Biochemist: An aspartate on one helix of the target, the bacterial ribonuclease VapC, faces our nanobody's CDR2 loop. Here are the sequences, each numbered sequentially.

Target: MTVFLDTNLLVYAQSRDAKSETARQIILEGGVISVQVLNEFTSVLRRKFSMTWDELAEALDDVRTALDTIRPIDLETHSAAVELAREHGLNFYDALIVAAALEAGCDQLLTEDMQAGRRINGLAIVNPFRR

Starting nanobody: QVQLQESGGGSVQAGGSLRLSCVASGSSVSQYKMDWYRQAPGKQRELVAGISLLGRTKYGDFVKGRFTISRDNAKNTVYLQMDSLKPEDTAVYYCAAILVPPSGEDGIYWGHGTQVTVSS

Co-folded model of the target and the binder:
Amino acid sequence: MTVFLDTNLLVYAQSRDAKSETARQIILEGGVISVQVLNEFTSVLRRKFSMTWDELAEALDDVRTALDTIRPIDLETHSAAVELAREHGLNFYDALIVAAALEAGCDQLLTEDMQAGRRINGLAIVNPFRR
Amino acid sequence: QVQLQESGGGSVQAGGSLRLSCVASGSSVSQYKMDWYRQAPGKQRELVAGISLLGRTKYGDFVKGRFTISRDNAKNTVYLQMDSLKPEDTAVYYCAAILVPPSGEDGIYWGHGTQVTVSS
Repeated sequence: MTVFLDTNLLVYAQSRDAKSETARQIILEGGVISVQVLNEFTSVLRRKFSMTWDELAEALDDVRTALDTIRPIDLETHSAAVELAREHGLNFYDALIVAAALEAGCDQLLTEDMQAGRRINGLAIVNPFRR
Repeated sequence: QVQLQESGGGSVQAGGSLRLSCVASGSSVSQYKMDWYRQAPGKQRELVAGISLLGRTKYGDFVKGRFTISRDNAKNTVYLQMDSLKPEDTAVYYCAAILVPPSGEDGIYWGHGTQVTVSS
């Protein structure tokens, strides 16, 4: 079973939040992300936590070491995301994550934001913080 | 607040080994980036080893594969295994717990230190 991880799991792993320990355990079990997830992660750590670039480099190295696969984003991914956003009523960046997960052949997308419990083209949307 | 207590220091001949322990109380070591530092008399405190929240390790250049940091969450303890010790490794060794996200010096909690002495 292959899982794709949403940006917020990476953010929780670098936080002091009730969900942080669970997020770290999920990441340590491995998974797939895209470069877009890394871009969002970088932006959030800069803005929300005011990390310096040196501090960010350490956080990025942790993620790169822990995860199996970091996939690129290309025009094909973007086009699929536009279609998914239209068809399923997703905001665009959610659709981009779904598109990347489908292209990677993932069985599940782990996220707390999208309507957990739904399937999109065979991809299960799972909230790992709910029972 | 996390409180840290080092142990395991002592005197050893060059080429010998020591295992330092850093036992935490008040909080779990799993919630911090954990570092070992050392300070010899008249010198600045320097990083020996660190272990991140996700288990990534790093080492000072002088370590050259001789030391290993590890974390045991069940015992709330961080270890520094020191092998192939040299007289240059003589110092007080300190454990540090560092908040993530970083909070500057206010987010660093220090242990009391343990003396390591390596004789020729």

Structural biologist: That is the target's Asp62. All the structures and binding effects we discuss are computed by a model, not measured.

Biochemist: The first trial is S30H+R56H. The binder's Ser30, in CDR1, grazes the target's Glu21 and Arg24. Its Arg56, in CDR2, contacts Asp61, salt-bridges Asp62 and hydrogen-bonds to Glu58's backbone. Should we expect enhanced or reduced affinity?

Structural biologist: Enhanced, by prediction, so this becomes the running best. His30 rests against Glu21. His56 loses the salt bridge but stays against both aspartates and hydrogen-bonds to the target's Thr65. The backbone of binder residues 53, 54 and 56 now bonds to Asp62, replacing a bond from Ser52. That network may help, though neither change can be credited alone.

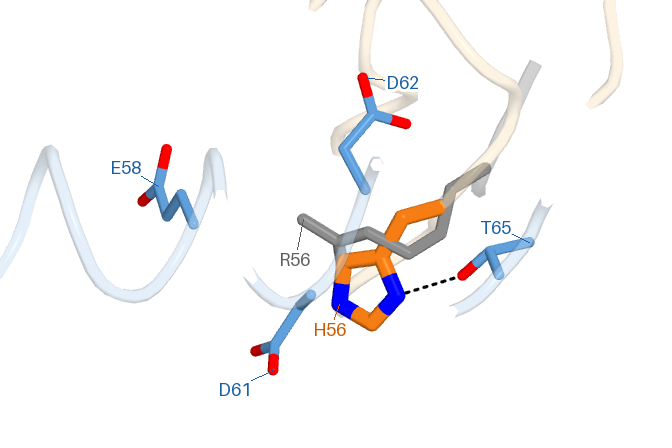
R56H near the target's Glu58, Asp61, Asp62 and Thr65, with the old side chain gray, the new one orange and target residues blue. The close-ups each come from a single predicted structure, whose polar contacts are dashed; a bond that most other predictions lack is treated as absent in the text.

Biochemist: The binder's Val100, in CDR3, touches the target's Gln14 and bonds through its backbone to Arg16. Is predicted binding preserved with V100D?

Structural biologist: No, it is greatly reduced, and no reliable pose emerges. A carboxylate probably suits this nonpolar contact poorly.

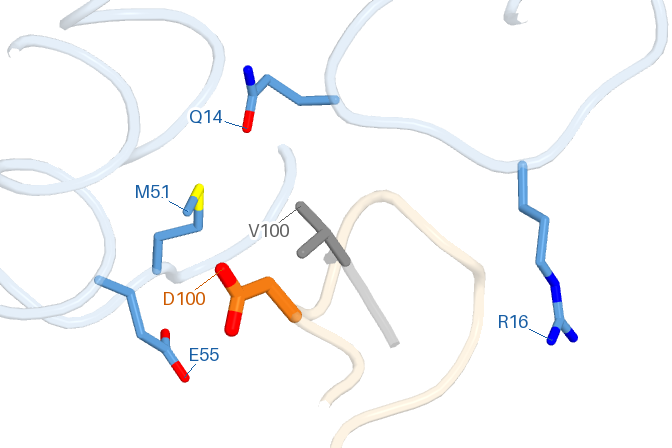
V100D with the target's Gln14, Arg16, Met51 and Glu55.

Biochemist: Take S52A, where the binder's serine now simply leans on Asp62. Is that modelled as a worse binder than the running best?

Structural biologist: No, it is predicted to bind better, and we keep it. Ala52 makes the same contact. Perhaps a hydroxyl that no longer bonds to the aspartate is only a burden there.

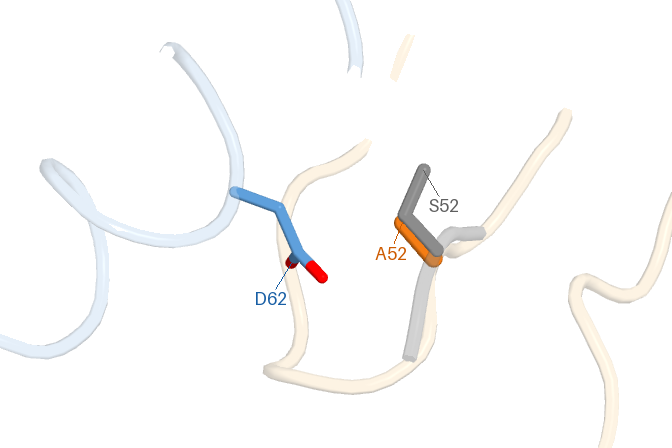
S52A beside the target's Asp62.

Biochemist: The binder's Leu54 nestles among the target's Arg24, Leu28, Asp62, Val63 and Ala66, while its Leu99 lies against Arg16. What does L54Q+L99K do to computed affinity?

Structural biologist: It lowers it sharply, leaving no trustworthy pose. Glutamine may suit that largely greasy pocket badly, and lysine may repel Arg16, but the effects can't be separated.

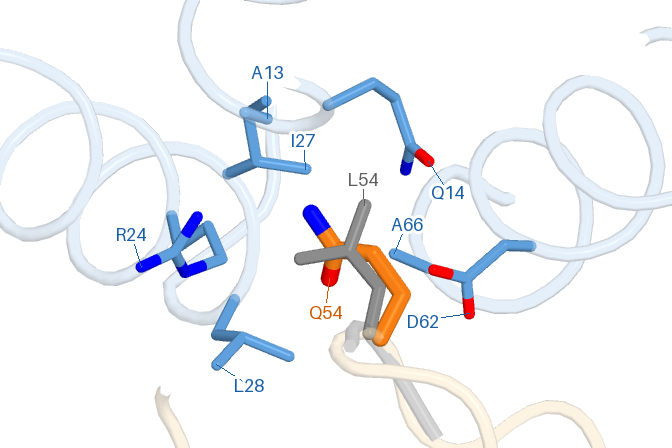
L54Q laid onto the earlier pose, with target residues including Arg24, Leu28 and Asp62.

Biochemist: H30W+L54D replaces that leucine and the binder's His30, which now hydrogen-bonds to Glu21. Does predicted binding go up?

Structural biologist: No, it falls steeply, and the placement is uncertain. Asp54 would bring negative charge close to Asp62, and the bulky tryptophan might disrupt the Glu21 bond.

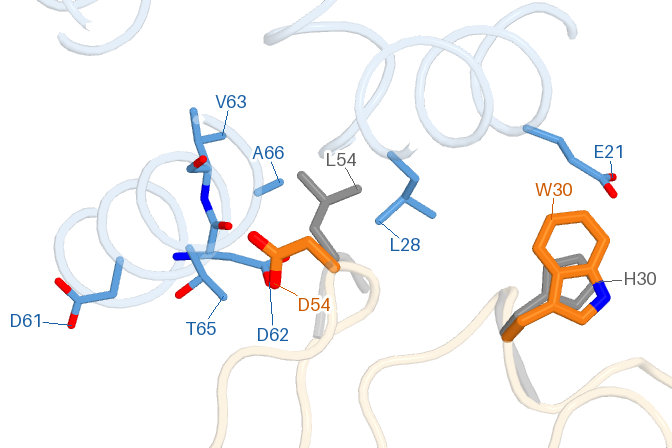
H30W+L54D laid onto the earlier pose, with target residues including Glu21, Leu28 and Asp62.

Biochemist: The binder's Pro101 sits against the target's Ser15, Arg16 and Phe49, with a backbone bond to Arg16. Is P101E expected to strengthen or weaken binding?

Structural biologist: To weaken it greatly, with no dependable pose. Glutamate might seem a partner for Arg16, but proline's ring probably matters more, stiffening CDR3 and offering Phe49 a nonpolar surface.

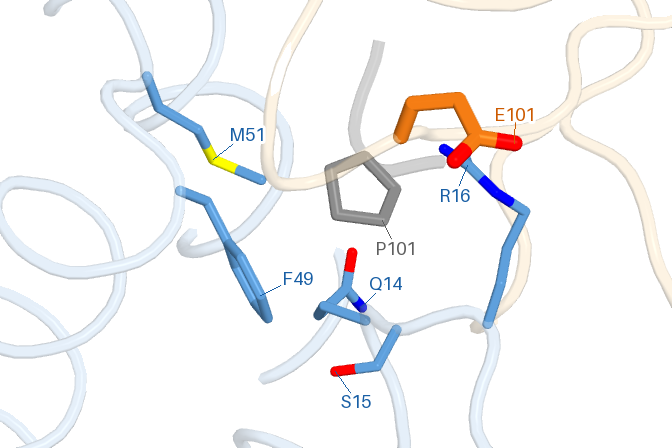
P101E laid onto the earlier pose, with target residues including Ser15, Arg16 and Phe49.

Biochemist: V100D comes up again, now alongside Ala52, with the valine still contacting Gln14 and Arg16. Does modelled binding hold up?

Structural biologist: No, it is reduced. This time there is a pose, with Asp100 near the target's Glu55 and Glu58, where like charges presumably repel. The binder's Gln31 gains a bond to Arg16, but Pro101 loses hold of Ser15 and Arg16.

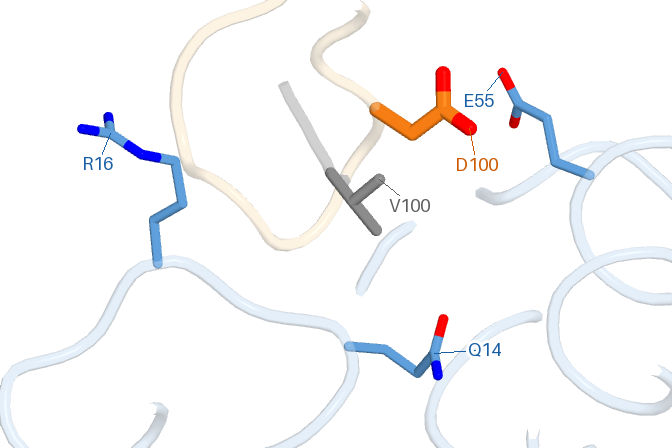
V100D with the target's Gln14, Arg16 and Glu55.

Biochemist: L54I swaps the leucine in the pocket by Leu28 and Val63 for its isomer. Is predicted binding worse than for the running best?

Structural biologist: Yes, far worse, and the model can't place it confidently. Greasiness alone seems insufficient. Isoleucine branches next to the backbone, which may spoil the fit.

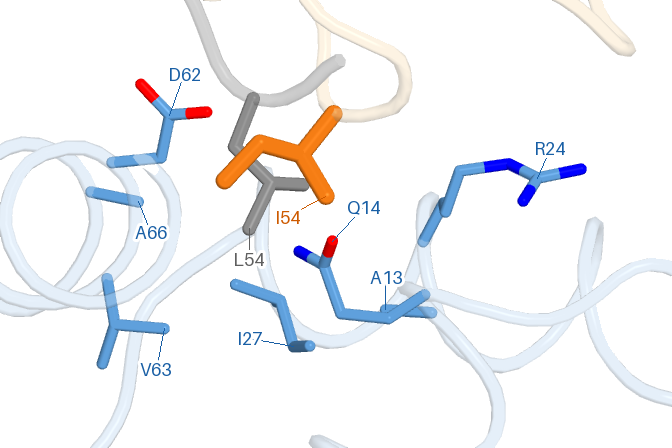
L54I among target residues including Arg24, Ile27, Asp62 and Val63.

Biochemist: How does L54K, in that pocket between Arg24 and Asp62, affect expected affinity?

Structural biologist: The predicted drop is large, with no credible pose. Lysine could in principle pair with Asp62, but its charge would likely sit among nonpolar side chains and near Arg24.

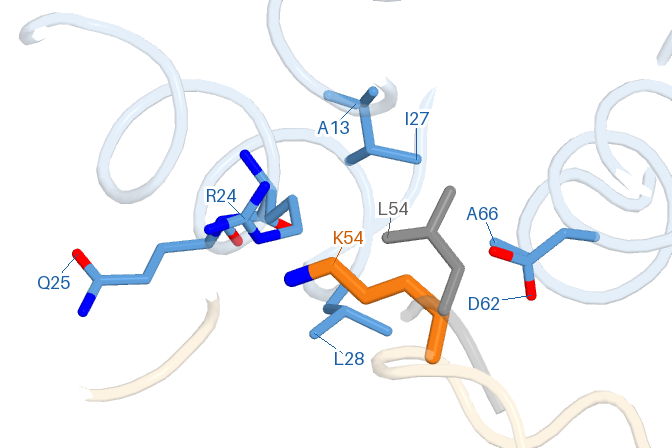
L54K laid onto the earlier pose, with target residues including Arg24, Leu28 and Asp62.

Biochemist: And L54D by itself, replacing the leucine against Val63 and Ala66? Is binding predicted to improve?

Structural biologist: No, it is predicted to be much weaker, and the pose is unresolved. So aspartate does harm without Trp30, plausibly through lost packing and repulsion from Asp62.

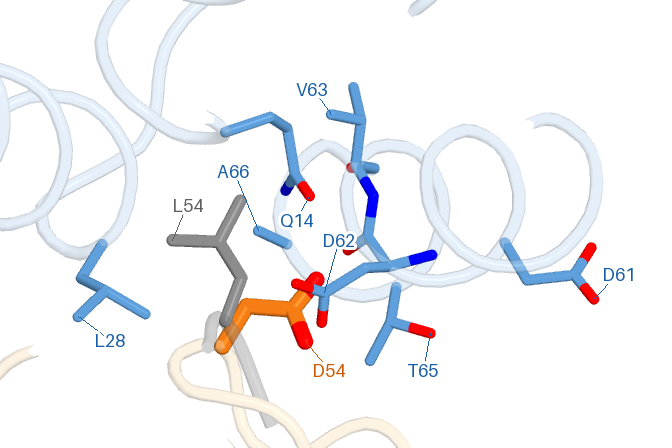
L54D laid onto the earlier pose, with target residues including Asp61, Asp62 and Val63.

Biochemist: P101T replaces the proline touching Ser15, Arg16 and Phe49. Would you expect higher or lower affinity?

Structural biologist: Much lower, by prediction. Thr101 only brushes the target's Met51. The binder's Val100 loses Gln14 and Arg16, and Pro102 moves from Glu55 to Phe49. As with glutamate, removing the ring seems to unsettle the loop.

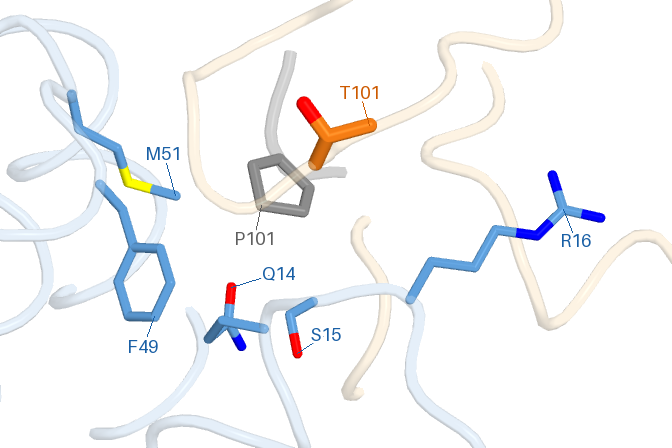
P101T with target residues including Ser15, Arg16, Phe49 and Met51.

Biochemist: H30G+L54P removes both the histidine bonded to Glu21 and the pocket leucine, whose backbone bonds to Asp62. Is computed binding maintained?

Structural biologist: No, it drops heavily, without a convincing pose. Glycine has no side chain for Glu21, and proline has no backbone NH for Asp62. Either could contribute.

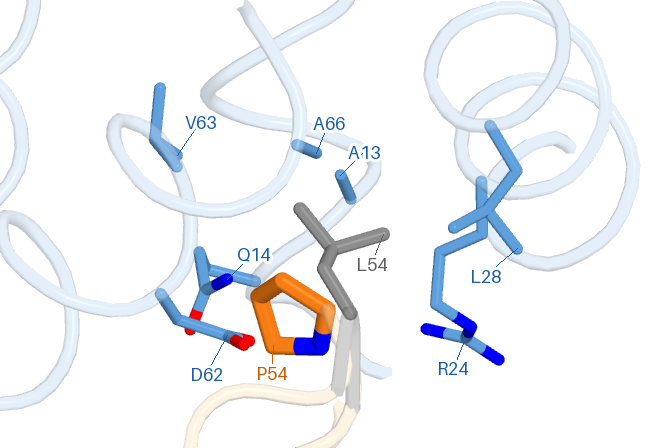
L54P laid onto the earlier pose, with target residues including Arg24, Leu28 and Asp62.

Biochemist: The binder's Gly55 also bonds to Asp62 through its backbone. Does G55P leave a weaker predicted binder than the running best?

Structural biologist: Yes, much weaker. Pro55 scarcely reaches Leu28 and Asp62, the backbone bond is gone, and His30 loses its bond to Glu21. Proline can't donate that backbone bond and may also distort the turn.

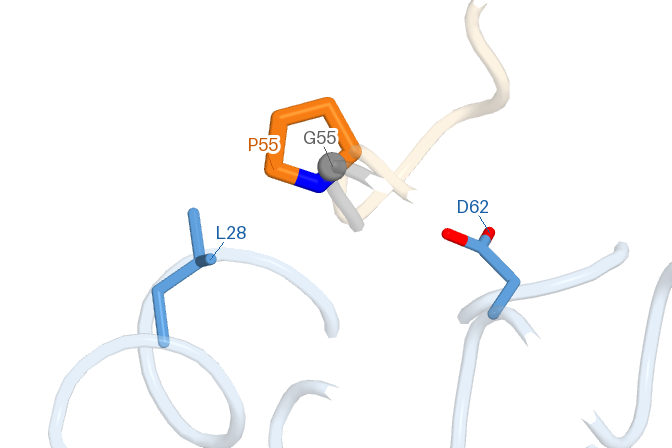
G55P near the target's Leu28 and Asp62.

Biochemist: The binder's Leu53 lies on Arg24 with its backbone bonded to Asp62, and Val100 contacts Gln14 and Arg16. What happens to modelled affinity with L53M+V100T?

Structural biologist: It goes down. Met53 keeps leucine's contacts and adds Gln14. Thr100 bonds to Gln14's backbone but gives up valine's packing and the Arg16 bond. That loss may be the cost, though the methionine could share the blame.

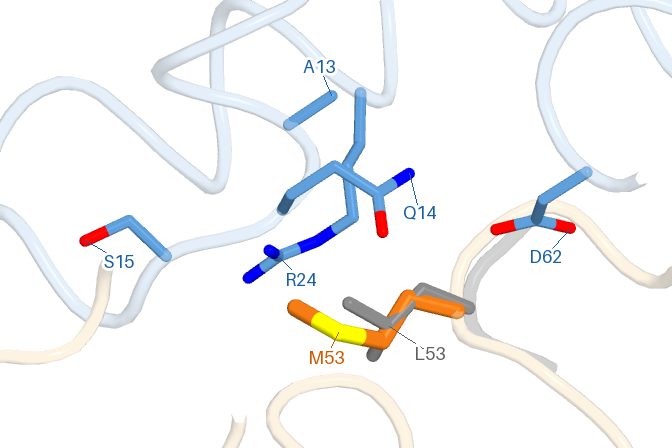
L53M with target residues including Gln14, Arg24 and Asp62.

Biochemist: L54I+S103R alters the pocket leucine and the binder's Ser103, which just skims Arg16. Is tighter binding predicted?

Structural biologist: No, far weaker binding, in a different pose. Ile54 moves to the target's Phe49 and Met51, while Arg103 salt-bridges its Asp6, Glu40 and Asp94. Those attractive pairings apparently don't compensate for leaving the original arrangement.

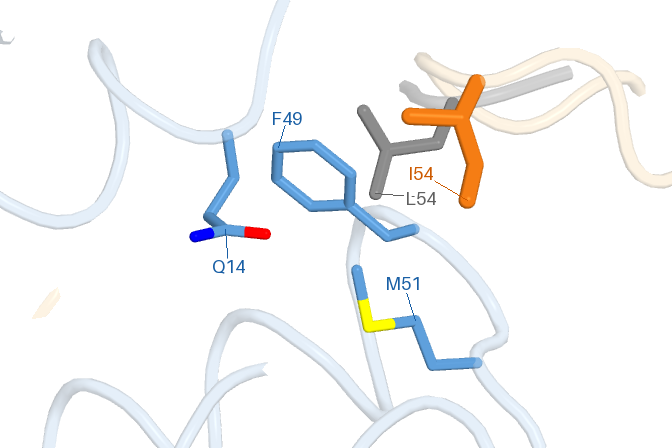
L54I with the target's Gln14, Phe49 and Met51, the old binder laid onto the new pose.

Biochemist: L53V+L54M changes the leucine on Arg24 and its neighbor in the pocket. Is it expected to raise or reduce affinity?

Structural biologist: To reduce it. Both backbone bonds to Asp62 survive, and Val53 still touches Arg24. Met54 stays in the pocket, gaining the target's Ala13 and Ile27 but losing Leu28. Flexible methionine may approximate leucine, but the contacts don't clearly explain the decline.

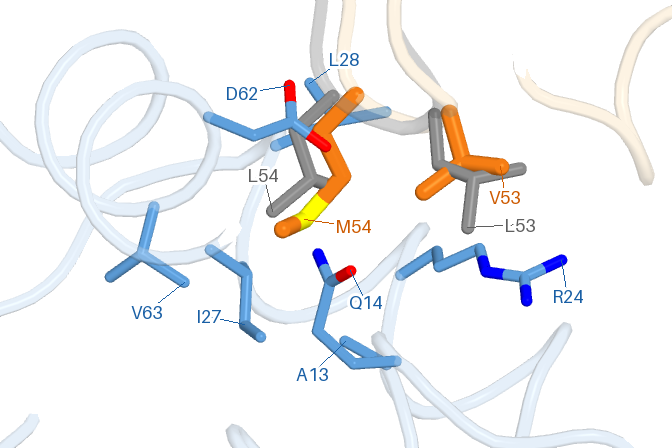
L53V+L54M with target residues including Arg24, Ile27, Leu28 and Asp62.

Biochemist: Which design comes out best overall?

Structural biologist: S30H+S52A+R56H, which has a confidently modelled interface and is predicted to bind better than the start.

Final nanobody: QVQLQESGGGSVQAGGSLRLSCVASGSSVHQYKMDWYRQAPGKQRELVAGIALLGHTKYGDFVKGRFTISRDNAKNTVYLQMDSLKPEDTAVYYCAAILVPPSGEDGIYWGHGTQVTVSS

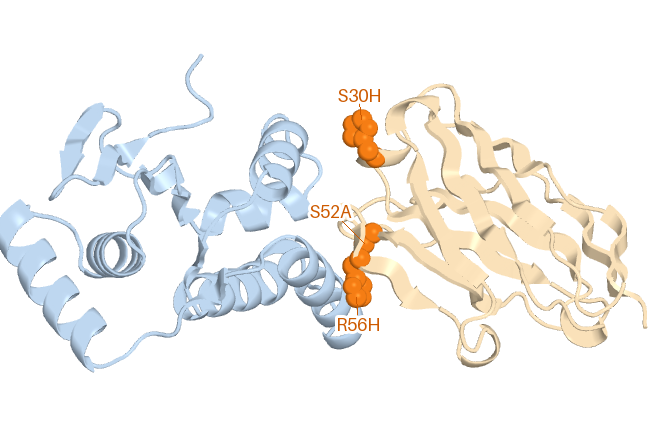
The final complex, with the target pale blue, the binder pale orange and side chains that differ from the start as orange spheres.

Biochemist: So what does this target want from a binder?

Structural biologist: The predictions favor a CDR2 whose backbone, from 53 to 56, hydrogen-bonds to the target's Asp62. That goes with a small alanine at 52, leucine at 53, leucine at 54 filling the pocket, and glycine at 55. Histidines at 30 and 56, favored as a pair, reach Glu21 and Thr65. The binder's Lys33 and Lys58, never varied, salt-bridge the target's Glu58. In CDR3, the models prefer nonpolar Val100 and rigid Pro101 against the target's Gln14 to Arg16 stretch and Phe49. They disfavor charge or branching near the backbone at 54, proline at 55, aspartate at 100, and replacing the proline at 101.